Designing an antibody Fv against YfgJ

Target, the YfgJ protein: MEIQCPHCQQPVEVNATVARCEHCQQDITLEARCPDCHQPLQVLKACGAVDYFCQNGHGLISKKRVEFVPQ

Starting Fv, numbered sequentially along each chain: VH: DVQLQESGPGLVKPSQSLSLTCSVTGYSITSGDFWNWIRQFPGNKLEWMGYIFGPEIRNYNPSLKNRVSITRDTSKNQFFLKLNSVTAEDTARYYCTRRERRLMYWGQGTLVTVSA VL: DIVMTQSQKFMSTSVGDRVSITCKASQNIFNHVAWYQQKPGQSPKLLIYSASKRFTGVPDRFTGSGSGTDFTLTINNMKSEDLADYFCQQDLKLPWTFGAGTKLELK

Predicted complex (target, then binder):
């Protein structure tokens, strides 16, 4: 998923709740949201893996489908 | 062909616990769906009670969170409802359901009466 | 909690009529509405999900419409087998909540 860096407006590829902008060297904090209901996802961390879960009934959401929204 | 069947005592005394079993055939309860309990009161009002998802994820209706628990036994392909400290207001028809994405499949329901 | 309101508890109708059952959500739920049919002595059966999509095997005389807060289930060419209770449900946020139901009756 690609977003615009909130600091420098350059495109940044994101796939987690933290990304690094290579242009301005700043970290970007993102909220993971469900693509179906647009509500915050529960982030589950176990054994070096990160899963995204929609408590509202959409289940486990693959990282590619997660909506990452800059905070 | 997926079937859900509720079973358990039809009569429970006040202050006791209600325990129900949902037996699932034709589909594995380990398959990443939401396994719910929903009840219907006299007068037809429906209330979602809670779900289990996977081995550890459980969510309950806040109005019931202190009295309700949902568990499963994957070796029997069953999941269970326990409702503690029942009163006459818990008299209802209890359904187990499977939610797959936005689809909902219902068991036949079992009537539980809470009476002295 | 999101409140789902079905303002009509009973509706009198005749075979062949177009019947519209309404449901109002207390807040924007986008298209996160399901409709269920329940006949006497039976469990609820899913008719419509995502506001407008028919579940498998549901006749095309059943249509769902609306978005946001106002939703409608429409039965075109009402048949005697359609006499039942109809419930709306939101599935946007927990707890999932249901309307109080609308009973269709013959005139």
């Amino acid at each position: 998923m690609e977003i615009q860096c909130p600091h420098c407006q350059q495109p940044v590829e994101v796939n987690a709740t933290v990304a690094r902008c290579e242009h301005c060297q700043q970290d970007i904090t993102l909220e993971a949201r469900c693509p179906d209901c647009h509500q915050p996802l529960q982030v589950l961390k176990a054994c070096g893996a990160v899963d995204y879960f929609c408590q509202n009934g959409h289940g486990l959401i693959s990282k590619k489908r997660v909506e990452f929204v800059p905070q | 062909d997926v079937q859900l069947q509720e079973s358990g005592p039809g009569l429970v005394k006040p202050s006791q616990s209600l325990s129900l079993t949902c037996s699932v055939t034709g589909y594995s309860i380990t398959s990443g769906d939401f396994w719910n309990w929903i009840r219907q009161f006299p007068g037809n009002k429906l209330e979602w009670m809670g779900y289990i998802f996977g081995p550890e994820i459980r969510n309950y209706n806040p109005s019931l969170k202190n009295r309700v628990s949902i568990t499963r036994d994957t070796s029997k392909n069953q999941f269970f409802l326990k409702l503690n400290s029942v009163t006459a207001e818990d008299t209802a028809r209890y359904y187990c359901t499977r939610r797959e994405r936005r689809l909902m499949y219902w068991g036949q329901g079992t009537l539980v009466t809470v009476s002295a | 909690d999101i409140v789902m309101t079905q303002s009509q508890k009973f509706m009198s109708t005749s075979v062949g009529d177009r019947v519209s059952i309404t449901c109002k959500a207390s807040q924007n739920i986008f298209n996160h509405v399901a409709w269920y049919q329940q006949k006497p002595g039976q469990s609820p059966k899913l008719l419509i999900y995502s506001a407008s999509k028919r579940f498998t095997g549901v006749p095309d005389r059943f249509t769902g419409s609306g978005s946001g807060t106002d939703f409608t289930l429409t039965i075109n060419n009402m048949k005697s087998e359609d006499l039942a209770d109809y419930f709306c449900q939101q599935d946007l946020k927990l707890p999932w909540t249901f309307g109080a139901g609308t009973k269709l009756e013959l005139k």

All structures described here were computed, and the binding outcomes are predictions drawn from them rather than measurements.

The first variant, VH Phe34Trp/Phe53Pro with VL Asp91Tyr, was predicted to compromise binding severely. In the starting design, VH Phe34 lay against target Phe53, Gly57 and Gly59, and VH Phe53 against target Phe53, Gly59 and Leu60, while VL Asp91 only grazed target Asn56 and His58. The variant could not be placed reliably. Disturbing the aromatic cluster was a plausible cause, though no single change could be blamed.

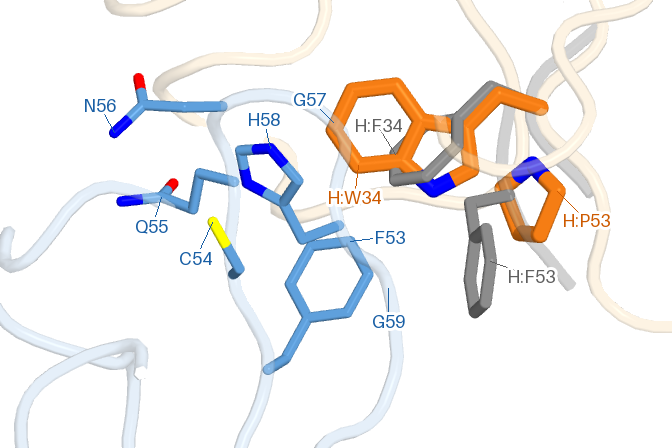
VH Phe34Trp/Phe53Pro overlaid on the earlier pose near target Phe53, Gly57 and Gly59, with old side chains gray, new ones orange and target residues blue. Each close-up shows one of several predicted models, with close polar atoms joined by dashes; the text goes by what most predictions agree on, which may be fewer bonds.

Judged against the working design, still the starting Fv, VH Tyr51Phe with VL His32Phe gave much weaker predicted binding. VH Tyr51 had hydrogen-bonded to the backbone of target Gln55, and VL His32 to that of target Asp36 while also touching Cys37. Phenylalanine keeps a ring but can form neither bond, which may be why no dependable pose emerged.

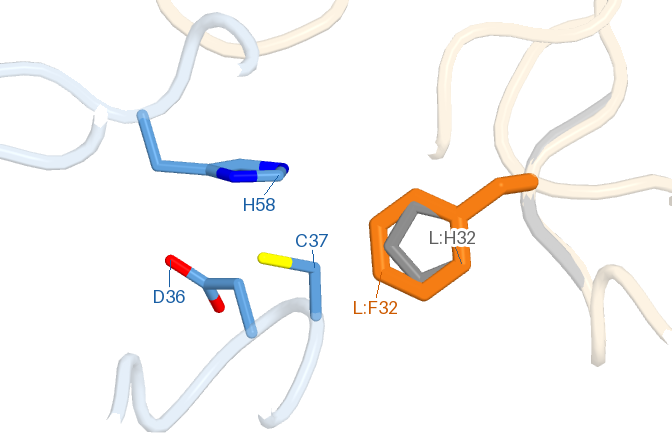
VL His32Phe overlaid on the earlier pose, with target Asp36, Cys37 and His58.

VH Phe34Ser/Phe53Leu with VL Leu92Ser, when placed in the working design, shifted modeled binding sharply for the worse. The changes removed both rings from around target Phe53 and shortened the VL side chain that had rested on target Cys37. The resulting pose was uncertain, but the loss of so much nonpolar surface was a likely reason.

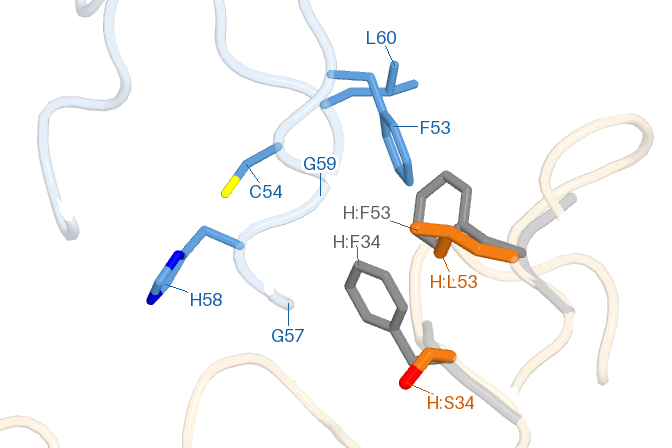
VH Phe34Ser/Phe53Leu overlaid on the earlier pose, with target Phe53, Gly57, Gly59 and Leu60.

For VH Phe53Trp with VL Leu92His/Leu94Asn, the model expected binding to fall. The tryptophan kept target Phe53 and Leu60 but lost Gly59, and VL His92 still met target Cys37. VL Asn94 held on to target Asn56 and traded packing against Gln55 for a hydrogen bond to its backbone, while VL Lys93 lost target Gln39. The added polar bond apparently did not repay the lost packing.

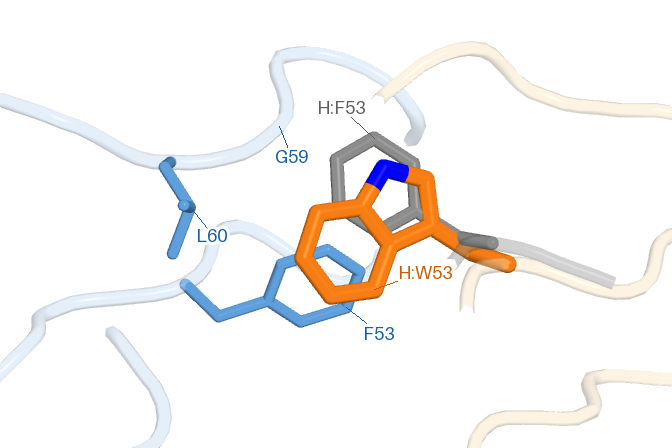
VH Phe53Trp beside target Phe53, Gly59 and Leu60.

In the predictions, VH Phe34Asn/Tyr51Leu with VL Lys93Glu appeared to compromise binding badly. The VH changes took away the ring covering target Phe53, Gly57 and Gly59 and the hydroxyl that reached the target Gln55 backbone. The VL change reversed a charge beside target Gln39. Any of these could have contributed, and the complex was too uncertain to show new contacts.

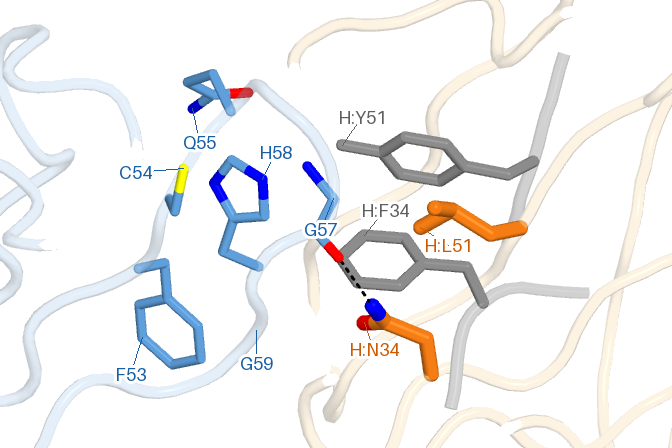
VH Phe34Asn/Tyr51Leu with target Phe53, Gln55, Gly57 and Gly59.

Compared with the working design, VH Arg99Lys/Arg101Gly conferred improved predicted binding, and both changes were carried forward. VH Arg99 had hydrogen-bonded to the backbone of target Gly57, which the lysine only brushed, and VH Gly101 gave up the arginine's faint touch on the same residue. Elsewhere, VL Lys93 gained contact with target Asn56. The contacts at the changed positions did not explain the gain.

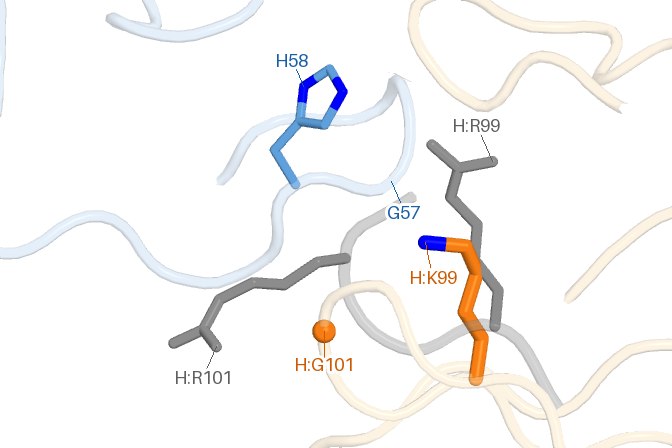
VH Arg99Lys/Arg101Gly near target Gly57 and His58.

Introducing VH Phe34Arg/Phe53Ser/Asn59Thr into the new working design moved computed binding steeply downward. The phenylalanines had together covered target Phe53, Gly57, Gly59 and Leu60, whereas VH Asn59 had scarcely reached target Gln55. No trustworthy pose was found. A charged arginine and a small serine were probably poor substitutes for rings on this largely nonpolar patch.

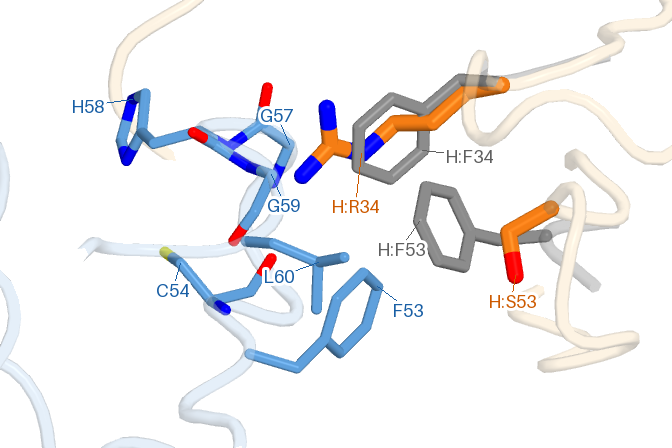
VH Phe34Arg/Phe53Ser overlaid on the earlier pose, with target Phe53, Gly57, Gly59 and Leu60.

With VH Gly32Glu and VL Lys93Leu, binding was expected to rise, and both changes joined the working design. The glycine had made no lasting contact, but VH Glu32 lay against target Leu60, presumably through the carbon stem of its side chain. VL Leu93 kept target Gln39 and exchanged Asn56 for Cys37. Each change thus added packing on a nonpolar residue, and either could have accounted for the gain.

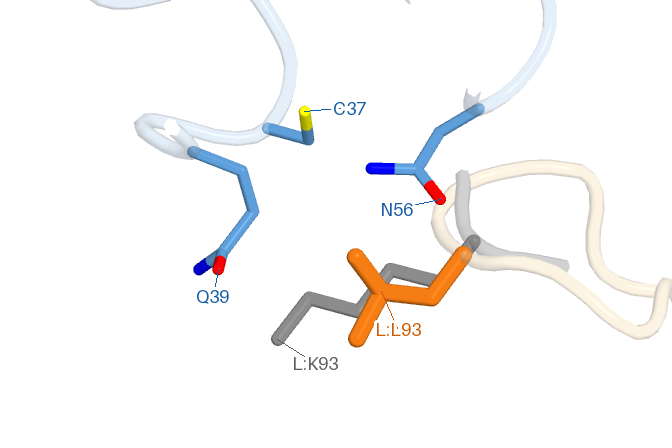
VL Lys93Leu with target Cys37, Gln39 and Asn56.

VH Asp33Tyr/Pro55Lys/Glu100Asp appeared roughly neutral in the model and was not kept. None of these positions engaged the target consistently before or after, which probably explains why even substantial changes in charge and shape made little difference.

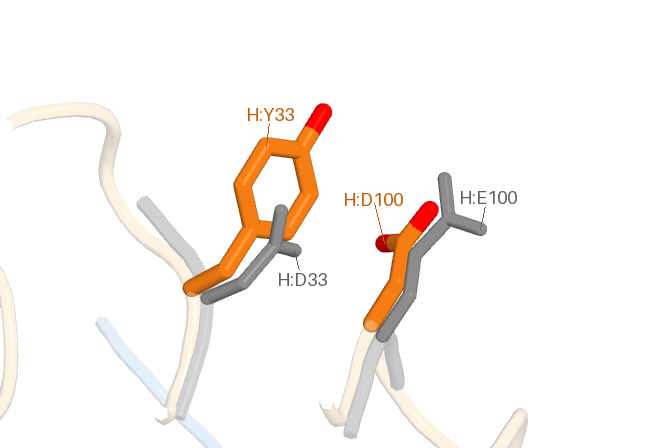
VH Asp33Tyr/Glu100Asp, with no target residue near enough to be drawn.

Relative to the working design, VH Ile57Thr/Asn59Tyr with VL Asp91Ser conferred diminished predicted binding. VH Thr57 still touched target Phe53, and VL Ser91 kept the main-chain hydrogen bond that Asp91 by then made to target His58. VH Tyr59 went beyond the asparagine's glancing contact to hydrogen-bond with target Gln42 and Gln55, and VH Lys99 bonded to the target Gly57 backbone. These gains did not account for the decline, although putting polar threonine against an aromatic ring may have been costly.

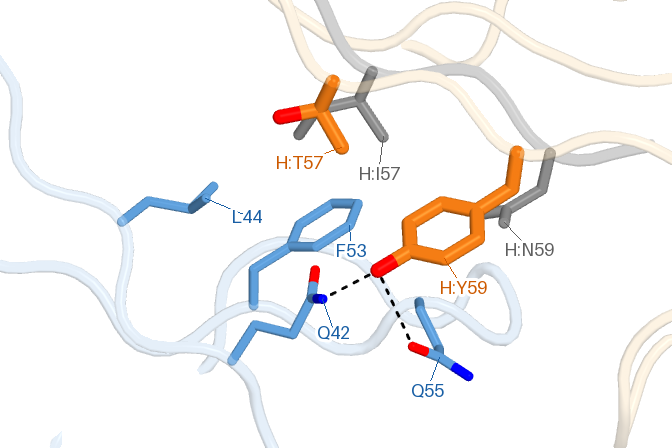
VH Ile57Thr/Asn59Tyr with target Gln42, Leu44, Phe53 and Gln55.

VL Asp91Glu/Leu94Pro, when placed in the working design, caused a large unfavorable shift in predicted binding. VL Asp91 had bonded through its backbone to target His58. VL Leu94 had done the same with target Asn56 while leaning on Gln55 and Asn56. Proline lacks an amide hydrogen and constrains the loop, so it may have broken that arrangement, but the pose was too doubtful to confirm this.

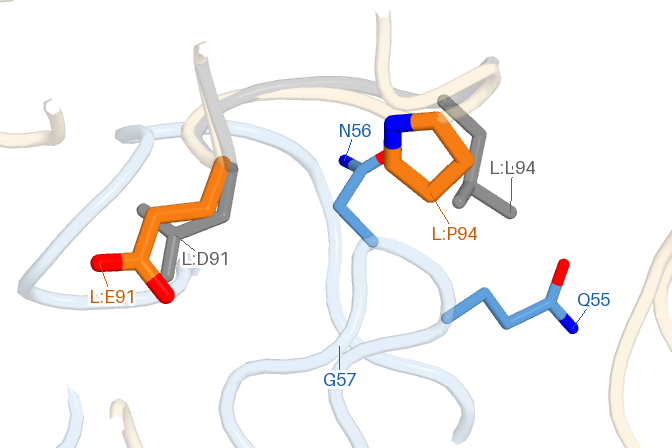
VL Asp91Glu/Leu94Pro overlaid on the earlier pose, with target Gln55, Asn56 and Gly57.

For VH Phe34His/Ile57Trp with VL Leu94Asp, the model expected binding to fall a long way. VH His34 kept target Gly57 but lost Phe53 and Gly59, while VH Trp57 met target Phe53 as the isoleucine had. VL Asp94 retained target Asn56 but not Gln55. Packing also disappeared between VH Glu32 and target Leu60 and between VL Trp96 and target Asn56, suggesting a loosening across both chains.

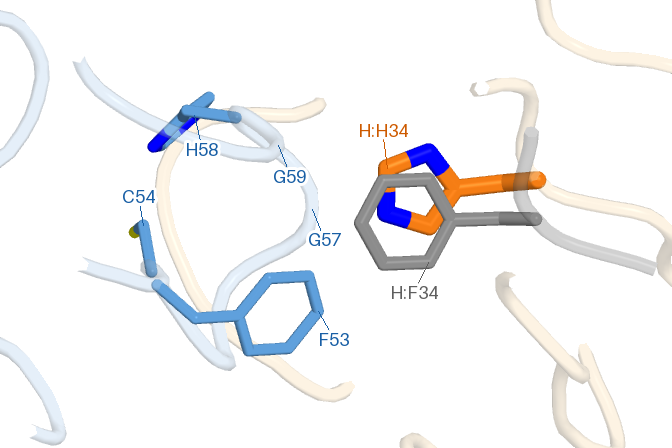
VH Phe34His with target Phe53, Gly57 and Gly59.

By the model's estimate, VH Phe34Pro with VL Asp91Gly/Leu94Phe greatly weakened binding. The variant lost the VH ring over target Phe53, Gly57 and Gly59. It also put a flexible glycine and a bulky ring at VL positions whose backbones had bonded to target His58 and Asn56. Either disruption might explain why it found no well-defined position on the target.

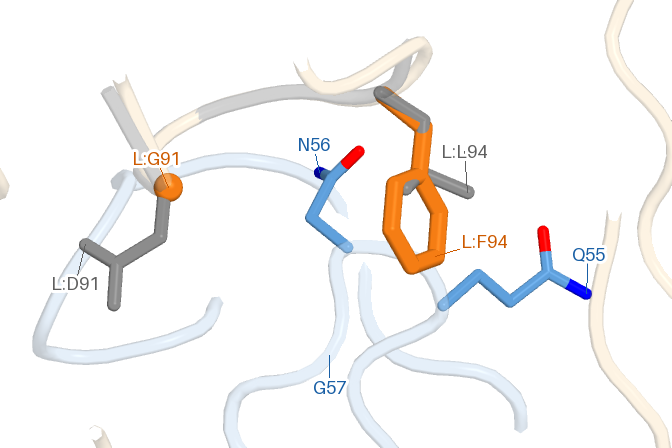
VL Asp91Gly/Leu94Phe with target Gln55, Asn56 and Gly57.

Judged against the working design, VH Phe53Ser with VL Leu92Met conferred much poorer modeled binding. The serine still touched target Phe53 but no longer reached Leu60. The methionine kept the leucine's contact with target Cys37, and VL His32 picked up target His58. Loss of the VH ring seemed the likelier cause, although the changes were not tested separately.

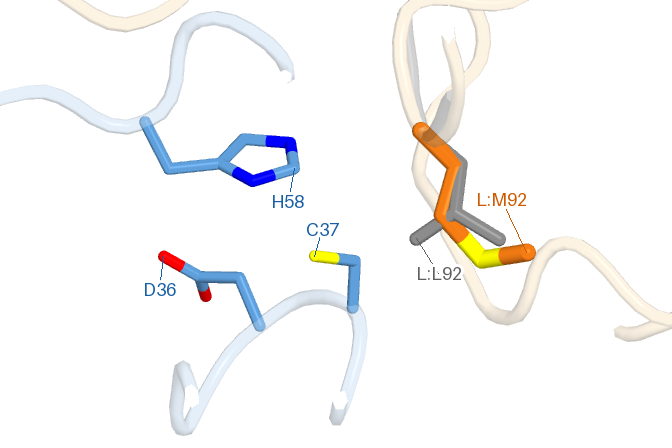
VL Leu92Met with target Asp36, Cys37 and His58.

VH Thr30Asp with VL Asp91Ile/Leu94Val, when placed in the working design, shifted predicted binding favorably, and all three changes were kept. VH position 30 made no steady contact in either form. VL Ile91 lost the backbone bond to target His58 and only skimmed it and Asn56, while VL Val94 kept its packing and backbone bond with target Asn56 but released Gln55. The gains lay elsewhere: VH Asn59 and Lys99 hydrogen-bonded to the backbones of target Gln55 and Gly57, respectively, and VL Leu93 reached target Asn56. The changes may together have let this target loop settle better between the chains.

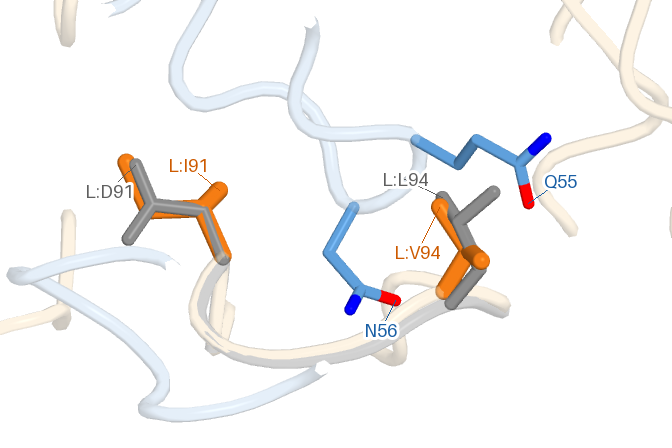
VL Asp91Ile/Leu94Val with target Gln55 and Asn56.

For VH Phe34Gln with VL Leu93Gly/Trp96Leu, binding was expected to drop sharply. VL Trp96 had lain against target Asn56 and Gly57 and hydrogen-bonded to the Asn56 backbone, which a leucine side chain cannot do. Glycine removed the side chain spanning target Cys37, Gln39 and Asn56, and glutamine replaced the VH ring beside target Phe53. The combined losses probably explain why the complex could not be modeled with confidence.

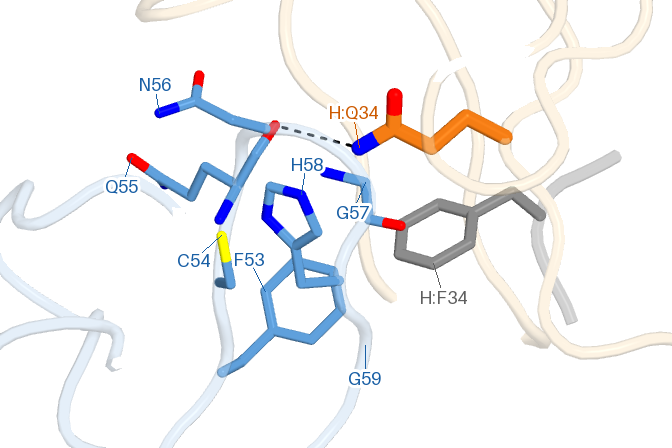
VH Phe34Gln with target Phe53, Gly57 and Gly59.

The best design overall carried VH Thr30Asp/Gly32Glu/Arg99Lys/Arg101Gly and VL Asp91Ile/Lys93Leu/Leu94Val. It was predicted to bind far better than the starting Fv, and its interface was modeled with confidence.

Final sequence: VH: DVQLQESGPGLVKPSQSLSLTCSVTGYSIDSEDFWNWIRQFPGNKLEWMGYIFGPEIRNYNPSLKNRVSITRDTSKNQFFLKLNSVTAEDTARYYCTRKEGRLMYWGQGTLVTVSA VL: DIVMTQSQKFMSTSVGDRVSITCKASQNIFNHVAWYQQKPGQSPKLLIYSASKRFTGVPDRFTGSGSGTDFTLTINNMKSEDLADYFCQQILLVPWTFGAGTKLELK

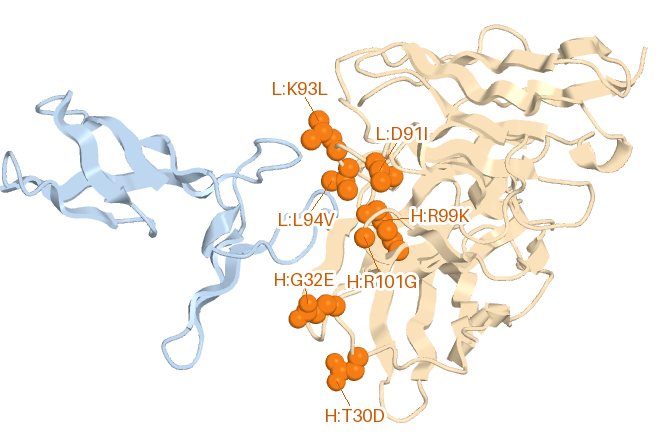
The whole final complex, with the target pale blue, the Fv pale orange and side chains that differ from the start as orange spheres.

The predictions favored a binder that covered target Phe53, Gly57, Gly59 and Leu60 with phenylalanines at VH 34 and 53, flanked by VH Ile57 and Glu32. Every variant that replaced either phenylalanine fared worse, even with tryptophan, although other changes always came along. The favored design also hydrogen-bonded to the target backbone from Gln55 to Gly57, using the donor side chains of VH Tyr51, Asn59 and Lys99 and VL Trp96.

In VL, the predictions favored aliphatic side chains from 91 to 94, with the leucines against target Cys37 and the main chain at 92 and 94 bonding to target His58 and Asn56. VL Phe30 on target His38, VL His32 on target Asp36 and a salt bridge from VH Arg102 to that aspartate completed the interface. The changes to avoid, as far as combined variants could show, were replacing the VH phenylalanines, removing the donors at VH 51 or VL 96, and putting proline, a polar residue or a large ring at VL 94. Extra hydrogen bonds alone were no guarantee of better predicted binding.